The target was a bacterial pyridoxamine 5'-phosphate oxidase N-terminal domain-containing protein.

Target sequence: MSNLVAVKKYIEDIFRISRFAVLATESYGQPHASLIAVTPMENFRKLIFATYRNTRKYQNLTYNGKVAVLVESVDINRSGLKDSFVLTAFGQVEDIDIAEKDLVSRAHLERHPGLLSFMQSKDCALVRIKVDSYQVVRGIDDVEWWTIADLDVPEVDDTLI

Starting minibinder: GKTLEELGEIVAAMVDDPELGPEDLEEIIEKVEKQIEESDDEFTDDEILEMLIVDYKNWRAPQ

Backbone model:
């Protein structure tokens, strides 16, 4: 119980520091990596990003909805080297219900106000990832794996989005 | 915050436009840099990101 609360706070801290992530997609055996502005929702069980439909990342999703999202939590490079945290989410793209689209879009814009013009484009699609598991690397020898079930035990906890 | 160059690279990666070459990106970045210098204001990363996206869309638009 307390271990799961610590895990949630840890993931919460990483996303507080880092708003951009690397998205890994794949098509026909060829992996692709690109940058996304990412928004966690539903206590980190869902990740949101926006993309133009005419991009390799979006086109790969029509082939394979399985993705990885890597979030690096490094202290500001200008202030020197610190312990780096790497959080990787593994999941699959899912549809966003029509009734949810406004809520999801507003949450993404609140976290990323600089994306207003980007998201107003007709070519822009809002993508939601259902997270299956997280991997956390806190140092060279400190690797932890958490399933979404490990995070789900205190689901009535109101401390997270 | 991020540097203007870092934010420009983020925009380039997000739009993933094969017609946007390195020289085109430099043009967009320089235009935003000039806008920042002319205003004599401090801008947040999100304000700069929006400026870059707007200039990219203008660069991309026909004519």
């Amino acid at each position: 119980m307390s271990n799961l609360v610590a895990v949630k706070k840890y993931i919460e801290d990483i996303f507080r520091i880092s708003r951009f992530a690397v998205l890994a997609t794949e098509s026909y055996g060829q992996p692709h990596a690109s940058l996304i502005a990412v928004t966690p929702m539903e206590n980190f069980r869902k990740l949101i990003f926006a993309t133009y439909r005419n991009t390799r990342k979006y086109q790969n999703l029509t082939y394979n909805g399985k993705v990885a999202v890597l979030v690096e939590s490094v202290d500001i490079n200008r202030s020197g080297l610190k312990d780096s945290f790497v959080l990787t989410a593994f999941g699959q793209v899912e549809d966003i219900d029509i009734a949810e689209k406004d809520l999801v879009s507003r949450a993404h814009l609140e976290r990323h106000p600089g994306l207003l013009s980007f998201m107003q484009s007709k070519d822009c699609a809002l993508v939601r990832i259902k997270v299956d598991s997280y991997q956390v690397v806190r140092g060279i020898d400190d690797v932890e794996w958490w399933t979404i079930a490990d995070l789900d035990v205190p689901e009535v906890d109101d401390t997270l989005i | 915050g991020k540097t203007l160059e870092e934010l420009g690279e983020i925009v380039a990666a997000m739009v993933d436009d094969p017609e946007l070459g390195p020289e085109d990106l430099e043009e967009i970045i320089e235009k935003v840099e000039k806008q920042i210098e002319e205003s004599d204001d401090e801008f947040t990363d999100d304000e700069i990101l929006e400026m870059l996206i707007v200039d990219y869309k203008n660069w991309r638009a026909p004519q």

Every structure and binding outcome described here was computationally predicted, not measured.

## Mutant 1

The first replacement was p.Glu50Leu. In the binder's third helix, Glu50 lay against target Gly114 and hydrogen-bonded to the side chain and backbone of Ser117. Predicted binding strength shrank sharply, so the starting design remained the current lead. No reliable pose emerged, plausibly because leucine's side chain cannot hydrogen-bond.

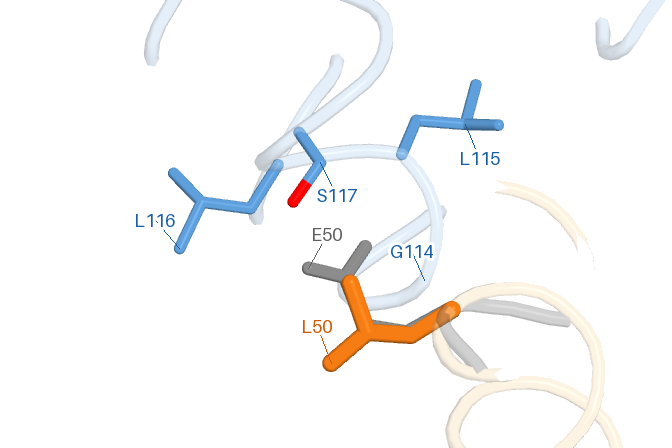
p.Glu50Leu overlaid on the earlier pose, with the old side chain gray, the new one orange and target Gly114 to Ser117 blue. Here and below, any dashes link polar atoms that lie close in one sampled model; only those that persist from model to model count as bonds in the text.

## Mutant 2

In p.Asp16Glu + p.Leu49Met, the binder's loop residue Asp16 had touched target Thr55 and hydrogen-bonded to the Arg56 backbone, while Leu49, in helix 3, had met target Phe20 and Gly114. With both introduced, modelled binding declined steeply. The binder's placement was uncertain, and neither replacement could be singled out.

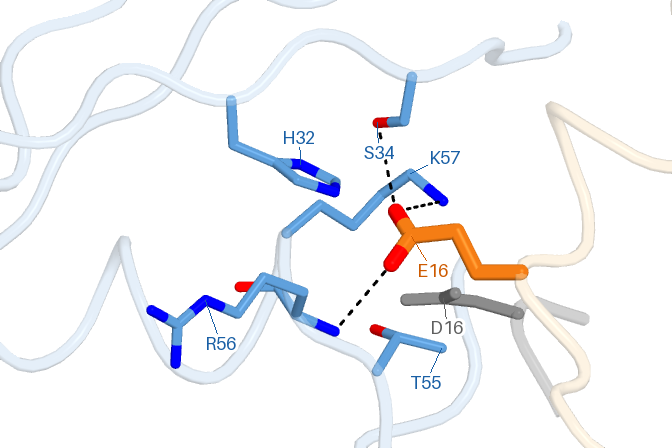
p.Asp16Glu near target His32 and Thr55 to Lys57.

## Mutant 3

Next came p.Leu20Phe + p.Leu49Met + p.Asp55Glu. Of these binder residues, only Leu49 had steadily touched the target, at Phe20 and Gly114. The model suggested higher affinity, and this mutant became the current lead. Met49 retained only the contact with target Phe20, and the other new residues made no lasting contact, leaving the gain unexplained.

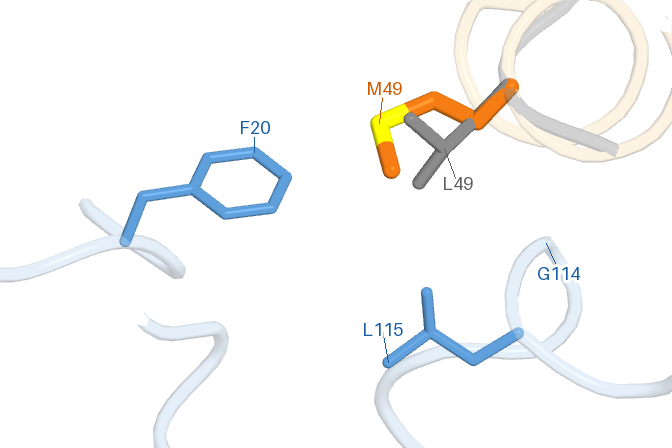
p.Leu49Met beside target Phe20, Gly114 and Leu115.

## Mutant 4

Here p.Asp16Glu stood alone, replacing an aspartate that now also formed a salt bridge with target Arg56. The binder was predicted to bind less readily, and the lead was kept. In a different pose, Glu16 met target Thr51, Tyr52 and Phe118 and paired with Lys57. The longer side chain may have fitted the original arrangement poorly in this background.

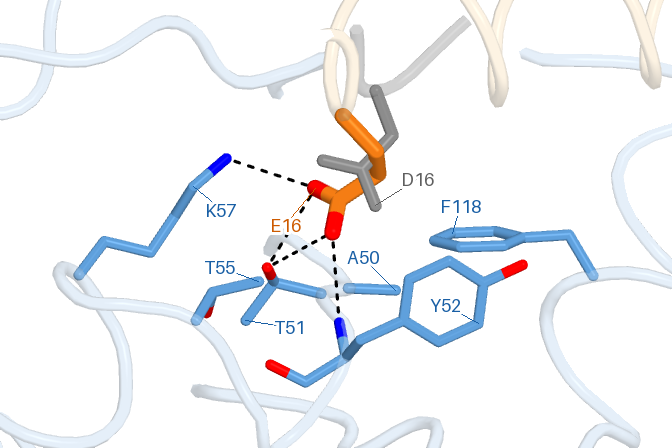
p.Asp16Glu with the old binder overlaid on the new pose, near target Thr51, Tyr52, Lys57 and Phe118.

## Mutant 5

The replacement p.Ala13Val enlarged a helix 1 residue that rested on target Leu35. Computed binding strength grew, making this the current lead. Val13 touched target Ser34 as well as Leu35, and its backbone hydrogen-bonded to Ser34. Binder Met49 regained target Gly114, while binder Met14 lost Leu115. The branched side chain probably filled space against the target strand that alanine had left open.

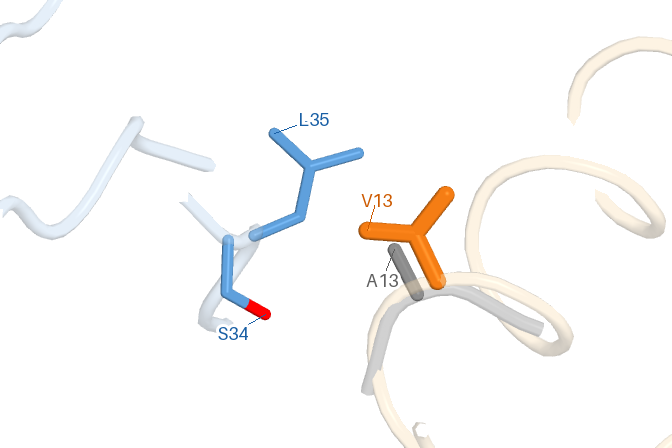
p.Ala13Val against target Ser34 and Leu35.

## Mutant 6

With p.Asp16Tyr + p.Glu50Leu, the binder changed its contacts to target Thr55 and Arg56 and to Gly114 and Ser117, respectively. Predicted binding declined severely, and the pair was dropped. No dependable pose was found. Leu50 had already been damaging alone, so little could be learned about tyrosine.

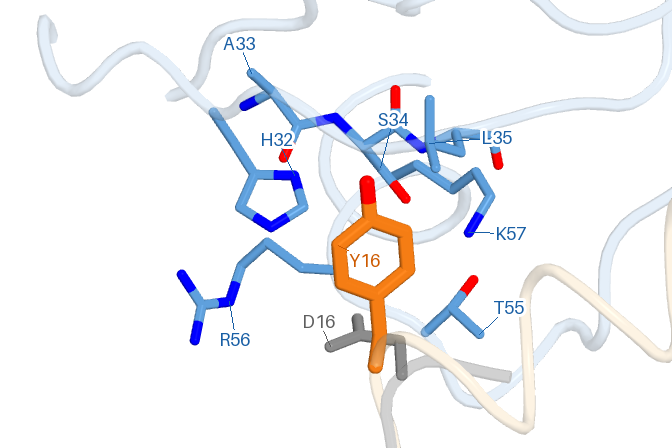
p.Asp16Tyr overlaid on the earlier pose, near target His32 and Thr55 to Lys57.

## Mutant 7

This mutant carried p.Lys2Leu + p.Met14Val + p.Ile53Phe. Binder Lys2 had touched target Phe20. Met14 had reached target Leu35, Ile36 and Phe118, with a backbone hydrogen bond to Lys57, and Ile53 had met target Leu115, Ser117 and Phe118.

Modelled affinity was far lower, and the lead stood. Leu2 lost steady contact, Val14 kept only Phe118, and Phe53 traded Ser117 for Gly114. New contacts appeared elsewhere, but the hydrogen bonds from binder Val13 to target Ser34 and binder Lys57 to target Ser117 vanished. Reshaping the hydrophobic center may have unseated its neighbors.

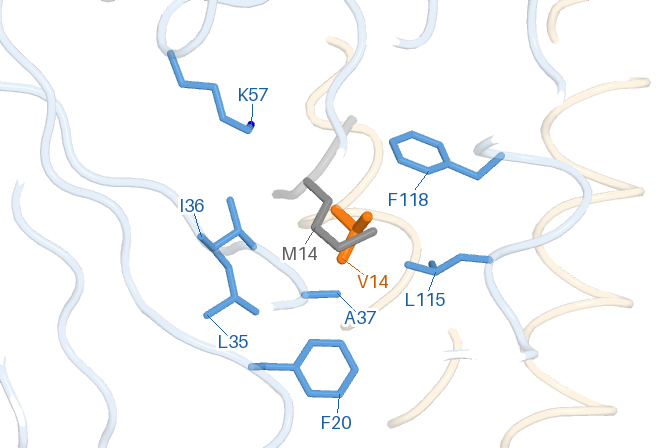
p.Met14Val among target Leu35, Ile36, Lys57 and Phe118.

## Mutant 8

The single replacement p.Asp16Glu returned, now alongside Val13, altering the residue that met target Thr55 and the Arg56 backbone. The binder was expected to bind far less readily and was set aside. Its pose was unresolved, so Val13 was evidently not enough to accommodate glutamate.

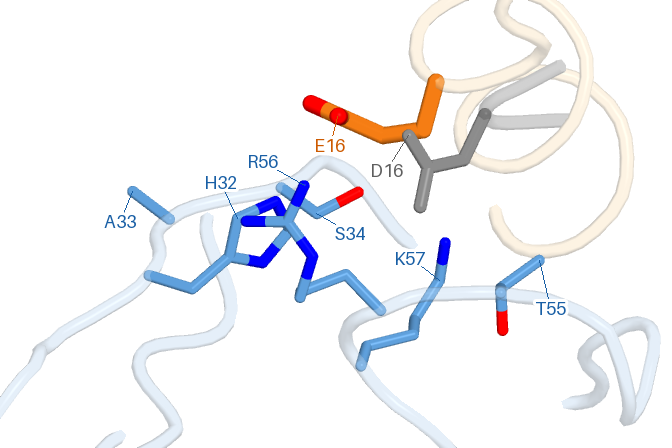
p.Asp16Glu overlaid on the earlier pose, near target His32 and Thr55 to Lys57.

## Mutant 9

In p.Lys2Met + p.Asp46Glu + p.Lys57Tyr, binder Lys2 had touched target Phe20, Asp46 had bridged to target Arg19 beside Pro113, and binder Lys57 had hydrogen-bonded to the target's Ser117 backbone. Predicted binding strength shrank drastically, leaving the lead unchanged. No trustworthy pose remained. Glutamate preserved the charge but may have misplaced it, though either lysine replacement could also have been responsible.

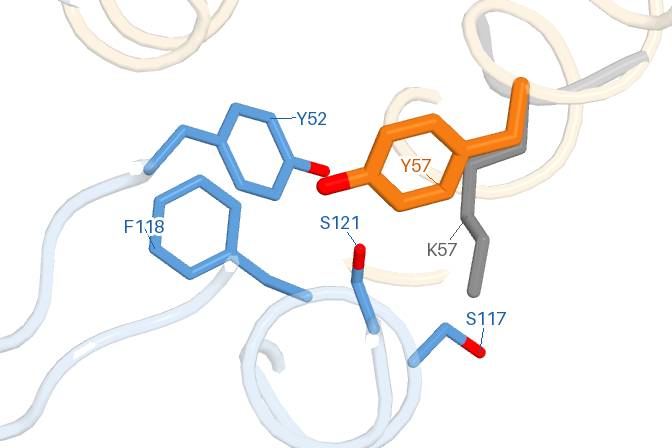
p.Lys57Tyr overlaid on the earlier pose, near target Tyr52, Ser117 and Ser121.

## Mutant 10

The pair p.Asp16Ser + p.Glu50Pro replaced the binder acids facing target Thr55 and Arg56, and Gly114 and Ser117. Modelled binding declined heavily, and neither was kept. The complex was poorly defined. Proline lacks an amide hydrogen and tends to disrupt helices, while serine removed a charge, so either could have contributed.

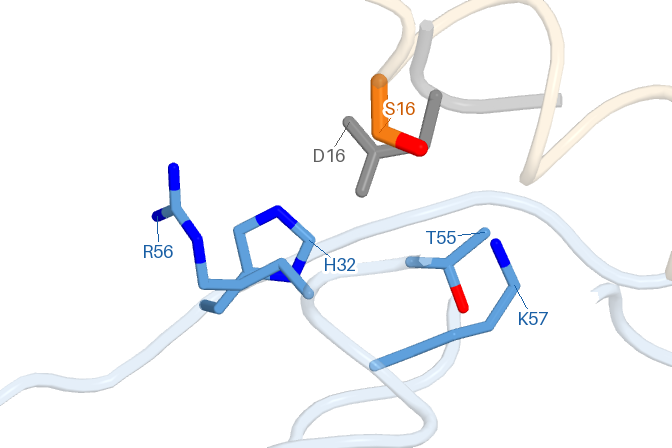
p.Asp16Ser overlaid on the earlier pose, near target His32 and Thr55 to Lys57.

## Mutant 11

Next, p.Glu50Leu was tested alone in the current lead, where Glu50 bonded to target Ser117 and, backbone to backbone, to Gly114. The model suggested much lower affinity, and Glu50 stayed. The binder again found no settled position, supporting a need for hydrogen bonding to Ser117.

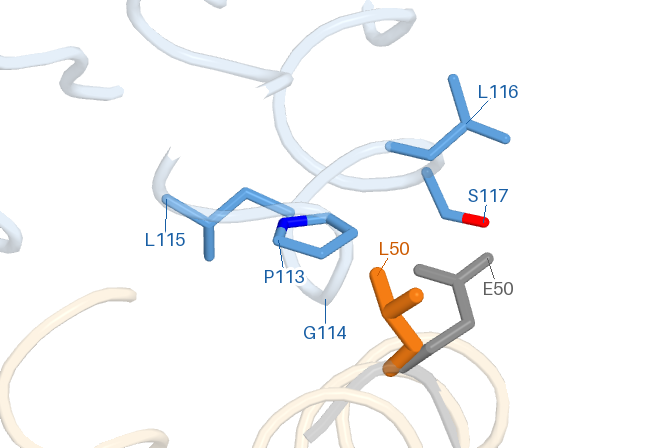
p.Glu50Leu overlaid on the earlier pose, beside target Pro113 to Ser117.

## Mutant 12

The set p.Asp16Pro + p.Asp46Ser + p.Ile53Leu altered binder contacts with target Thr55 and Arg56, with Arg19 and Pro113, and with Leu115, Ser117 and Phe118, respectively. The mutant was predicted to bind much less readily and was discarded. Its pose was uncertain. Losing both carboxylates near target arginines was a plausible cause, though none of the replacements was isolated.

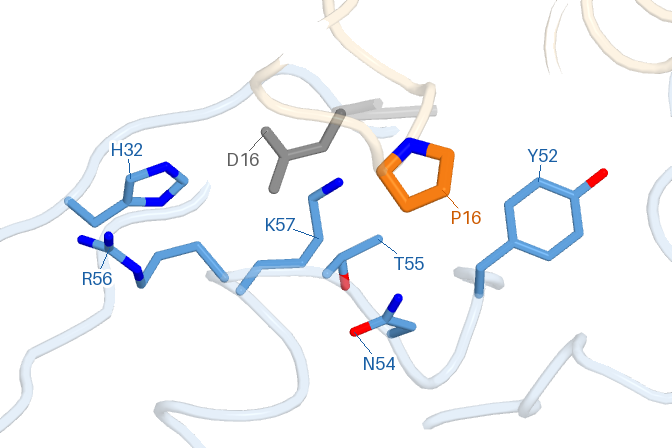
p.Asp16Pro near target His32, Tyr52 and Asn54 to Lys57.

## Mutant 13

In p.Met14Phe + p.Asp16Gly + p.Asp45Asn, binder Met14 had nestled against target Leu35, Ile36 and Phe118, Asp16 had met Thr55 and Arg56, and Asp45 had only grazed Arg19. Computed binding strength shrank greatly, so the lead was retained. No convincing pose formed. A rigid ring may have crowded the hydrophobic patch, or glycine may have loosened the binder's loop.

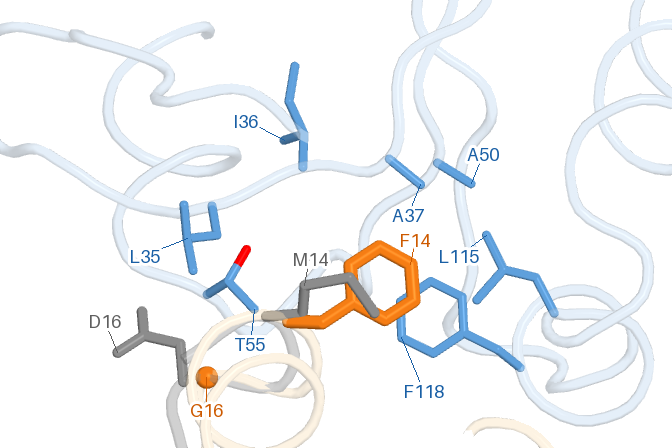
p.Met14Phe + p.Asp16Gly overlaid on the earlier pose, near target Leu35, Ile36, Thr55 and Phe118.

## Mutant 14

The replacements p.Asp46Ser + p.Tyr56Ser removed the binder's acidic partner for target Arg19 and a ring that brushed target Tyr52. Predicted binding declined sharply, and both were dropped. The binder could not be placed reliably. The lost salt bridge was a likely cause, although Tyr56 might also have supported the binder's fold.

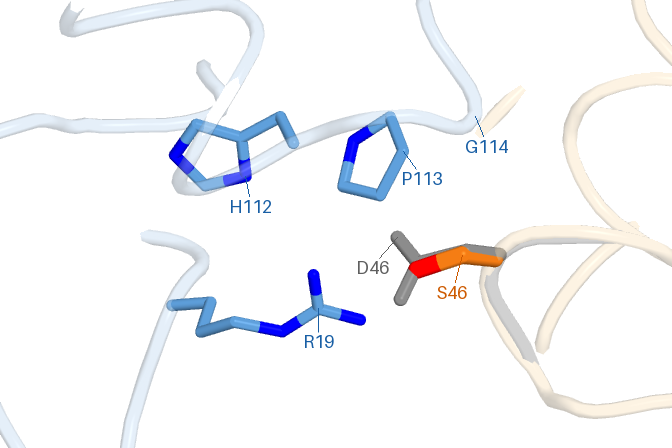
p.Asp46Ser overlaid on the earlier pose, near target Arg19 and His112 to Gly114.

## Mutant 15

The replacement p.Val15Glu changed a helix 1 residue that leaned on target Tyr52. Modelled affinity ended far lower, and Val15 stayed. No clear pose emerged, probably because a charged group was costly to bury against the aromatic ring.

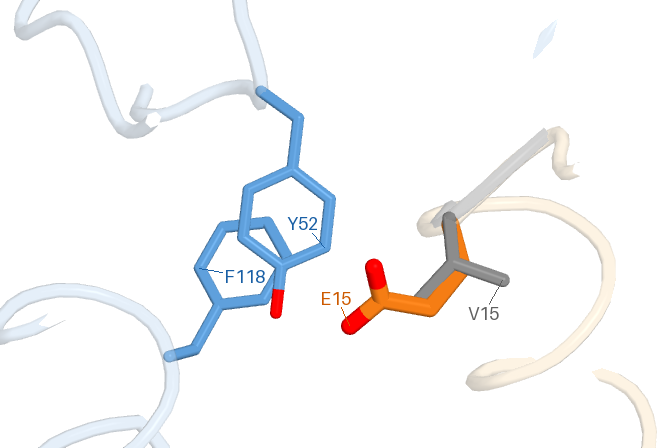
p.Val15Glu overlaid on the earlier pose, near target Tyr52 and Phe118.

## Mutant 16

In p.Val13Ala + p.Asp45Ser, binder Val13 had engaged target Ser34 and Leu35, while Asp45 had skimmed Arg19. The mutant was expected to bind far less readily and was not kept. Ala13 touched only Leu35, and Ser45 made no steady contact. Binder Asp16 lost its bond to the target's Arg56 backbone, and Met49 lost target Gly114. This agreed with valine's earlier benefit, though Ser45 may have added to the loss.

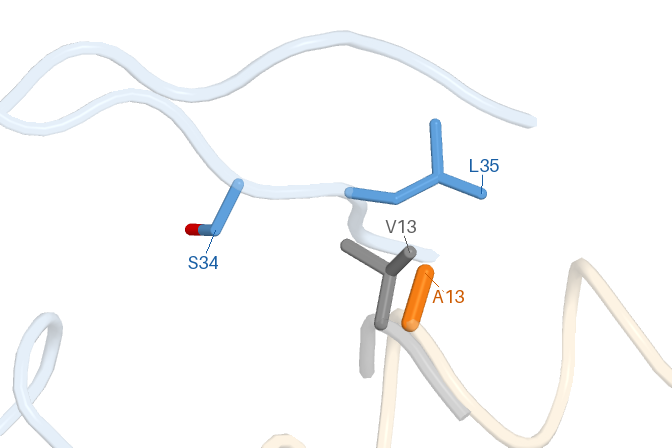
p.Val13Ala against target Ser34 and Leu35.

## Mutant 17

With p.Ile10Lys + p.Met49Leu + p.Lys57Asn, the binder changed Ile10 and Met49, both against target Phe20, and its own Lys57, bonded to target Ser117. Predicted binding strength shrank steeply, and the lead stood. The pose was indeterminate. Leu49 had been tolerated at the start, so a charge beside target Phe20 or asparagine's shorter reach seemed likelier causes.

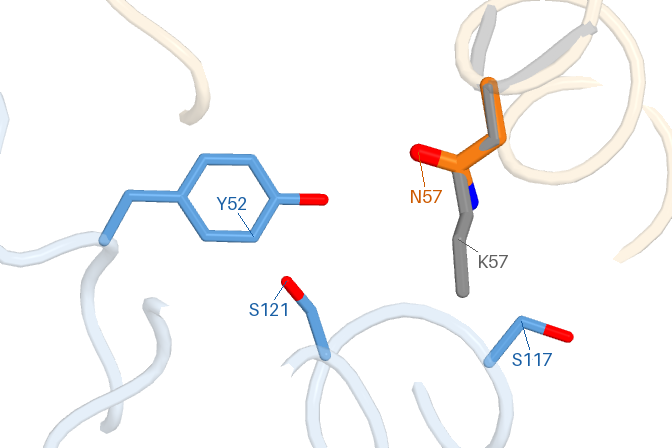
p.Lys57Asn overlaid on the earlier pose, near target Tyr52, Ser117 and Ser121.

## Mutant 18

In p.Asp16Glu + p.Phe20Leu, binder Asp16 had met target Thr55 and the Arg56 backbone, while the binder's Phe20 had no steady target contact. Modelled binding improved, and this became the current lead. Glu16 kept those contacts, added hydrogen bonds to target His32 and the Lys57 backbone, and formed a salt bridge with target Lys57. Binder Met14 regained target Leu115.

Only Leu20 distinguished this mutant from mutant 8. Although it stayed off the target, it may have let the binder's loop position the longer acid. Yet mutant 2 had also carried Glu16 and Leu20, so Val13 or Glu55 apparently mattered too.

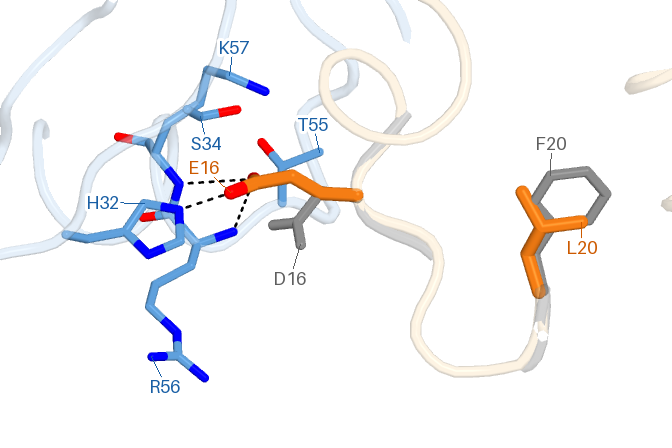
p.Asp16Glu + p.Phe20Leu, shown with target His32, Ser34 and Thr55 to Lys57.

## Mutant 19

In p.Val13Pro + p.Asp46Asn + p.Tyr56Arg, binder Val13 had engaged target Ser34 and Leu35, Asp46 had paired with Arg19, and Tyr56 had lightly touched Tyr52. The model suggested far lower affinity, so the lead was kept. No credible pose remained. Proline may have distorted helix 1, and neutral asparagine could not preserve the salt bridge.

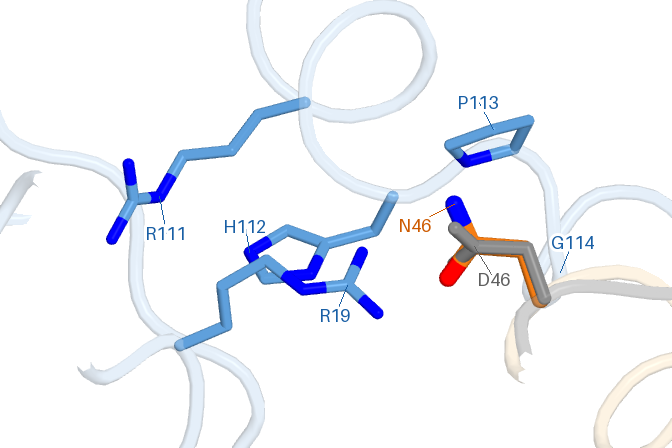
p.Asp46Asn overlaid on the earlier pose, near target Arg19 and Arg111 to Gly114.

## What the predictions favored

Mutant 18 was the best design overall, with a confidently modelled interface and far better predicted binding than the start. It carried p.Ala13Val + p.Asp16Glu + p.Leu49Met + p.Asp55Glu.

Final sequence: GKTLEELGEIVAVMVEDPELGPEDLEEIIEKVEKQIEESDDEFTDDEIMEMLIVEYKNWRAPQ

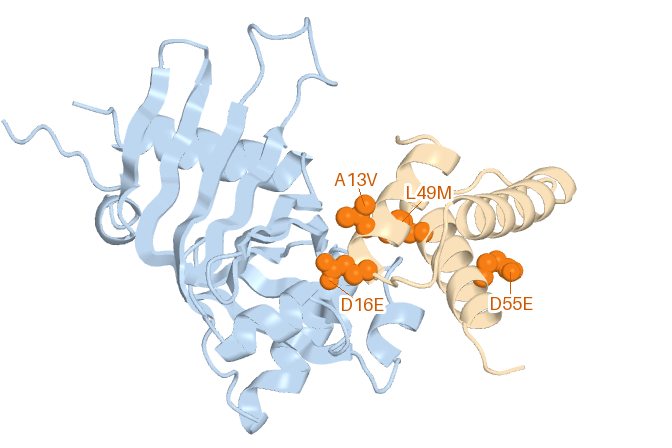
The final complex, with the target pale blue, the binder pale orange and side chains that differ from the start as orange spheres.

The predictions favored a nonpolar center. Binder Ile10 and Met49 covered target Phe20, with Lys2 alongside, while binder Met14 and Ile53 met target Leu115 and Phe118. Single replacements supported valine over alanine at binder position 13, against target Ser34 and Leu35, and over glutamate at 15, against target Tyr52.

Around that center, the models preferred polar partners. Binder Glu50, bonded to target Ser117, had the firmest support. Binder Asp46 paired with target Arg19, and binder Lys57 reached target Ser117 and Ser121, though both were only changed in combinations. Position 16 suited an acid facing target Thr55 to Lys57, with glutamate favored only in the background of Val13, Leu20, Met49 and Glu55.

The predictions argued against leucine at binder position 50 and a negative charge at 15. Less directly, they discouraged removing the acids at 16 and 46, placing lysine at 10, reshaping residues 14 and 53, and putting proline in the contacting helices.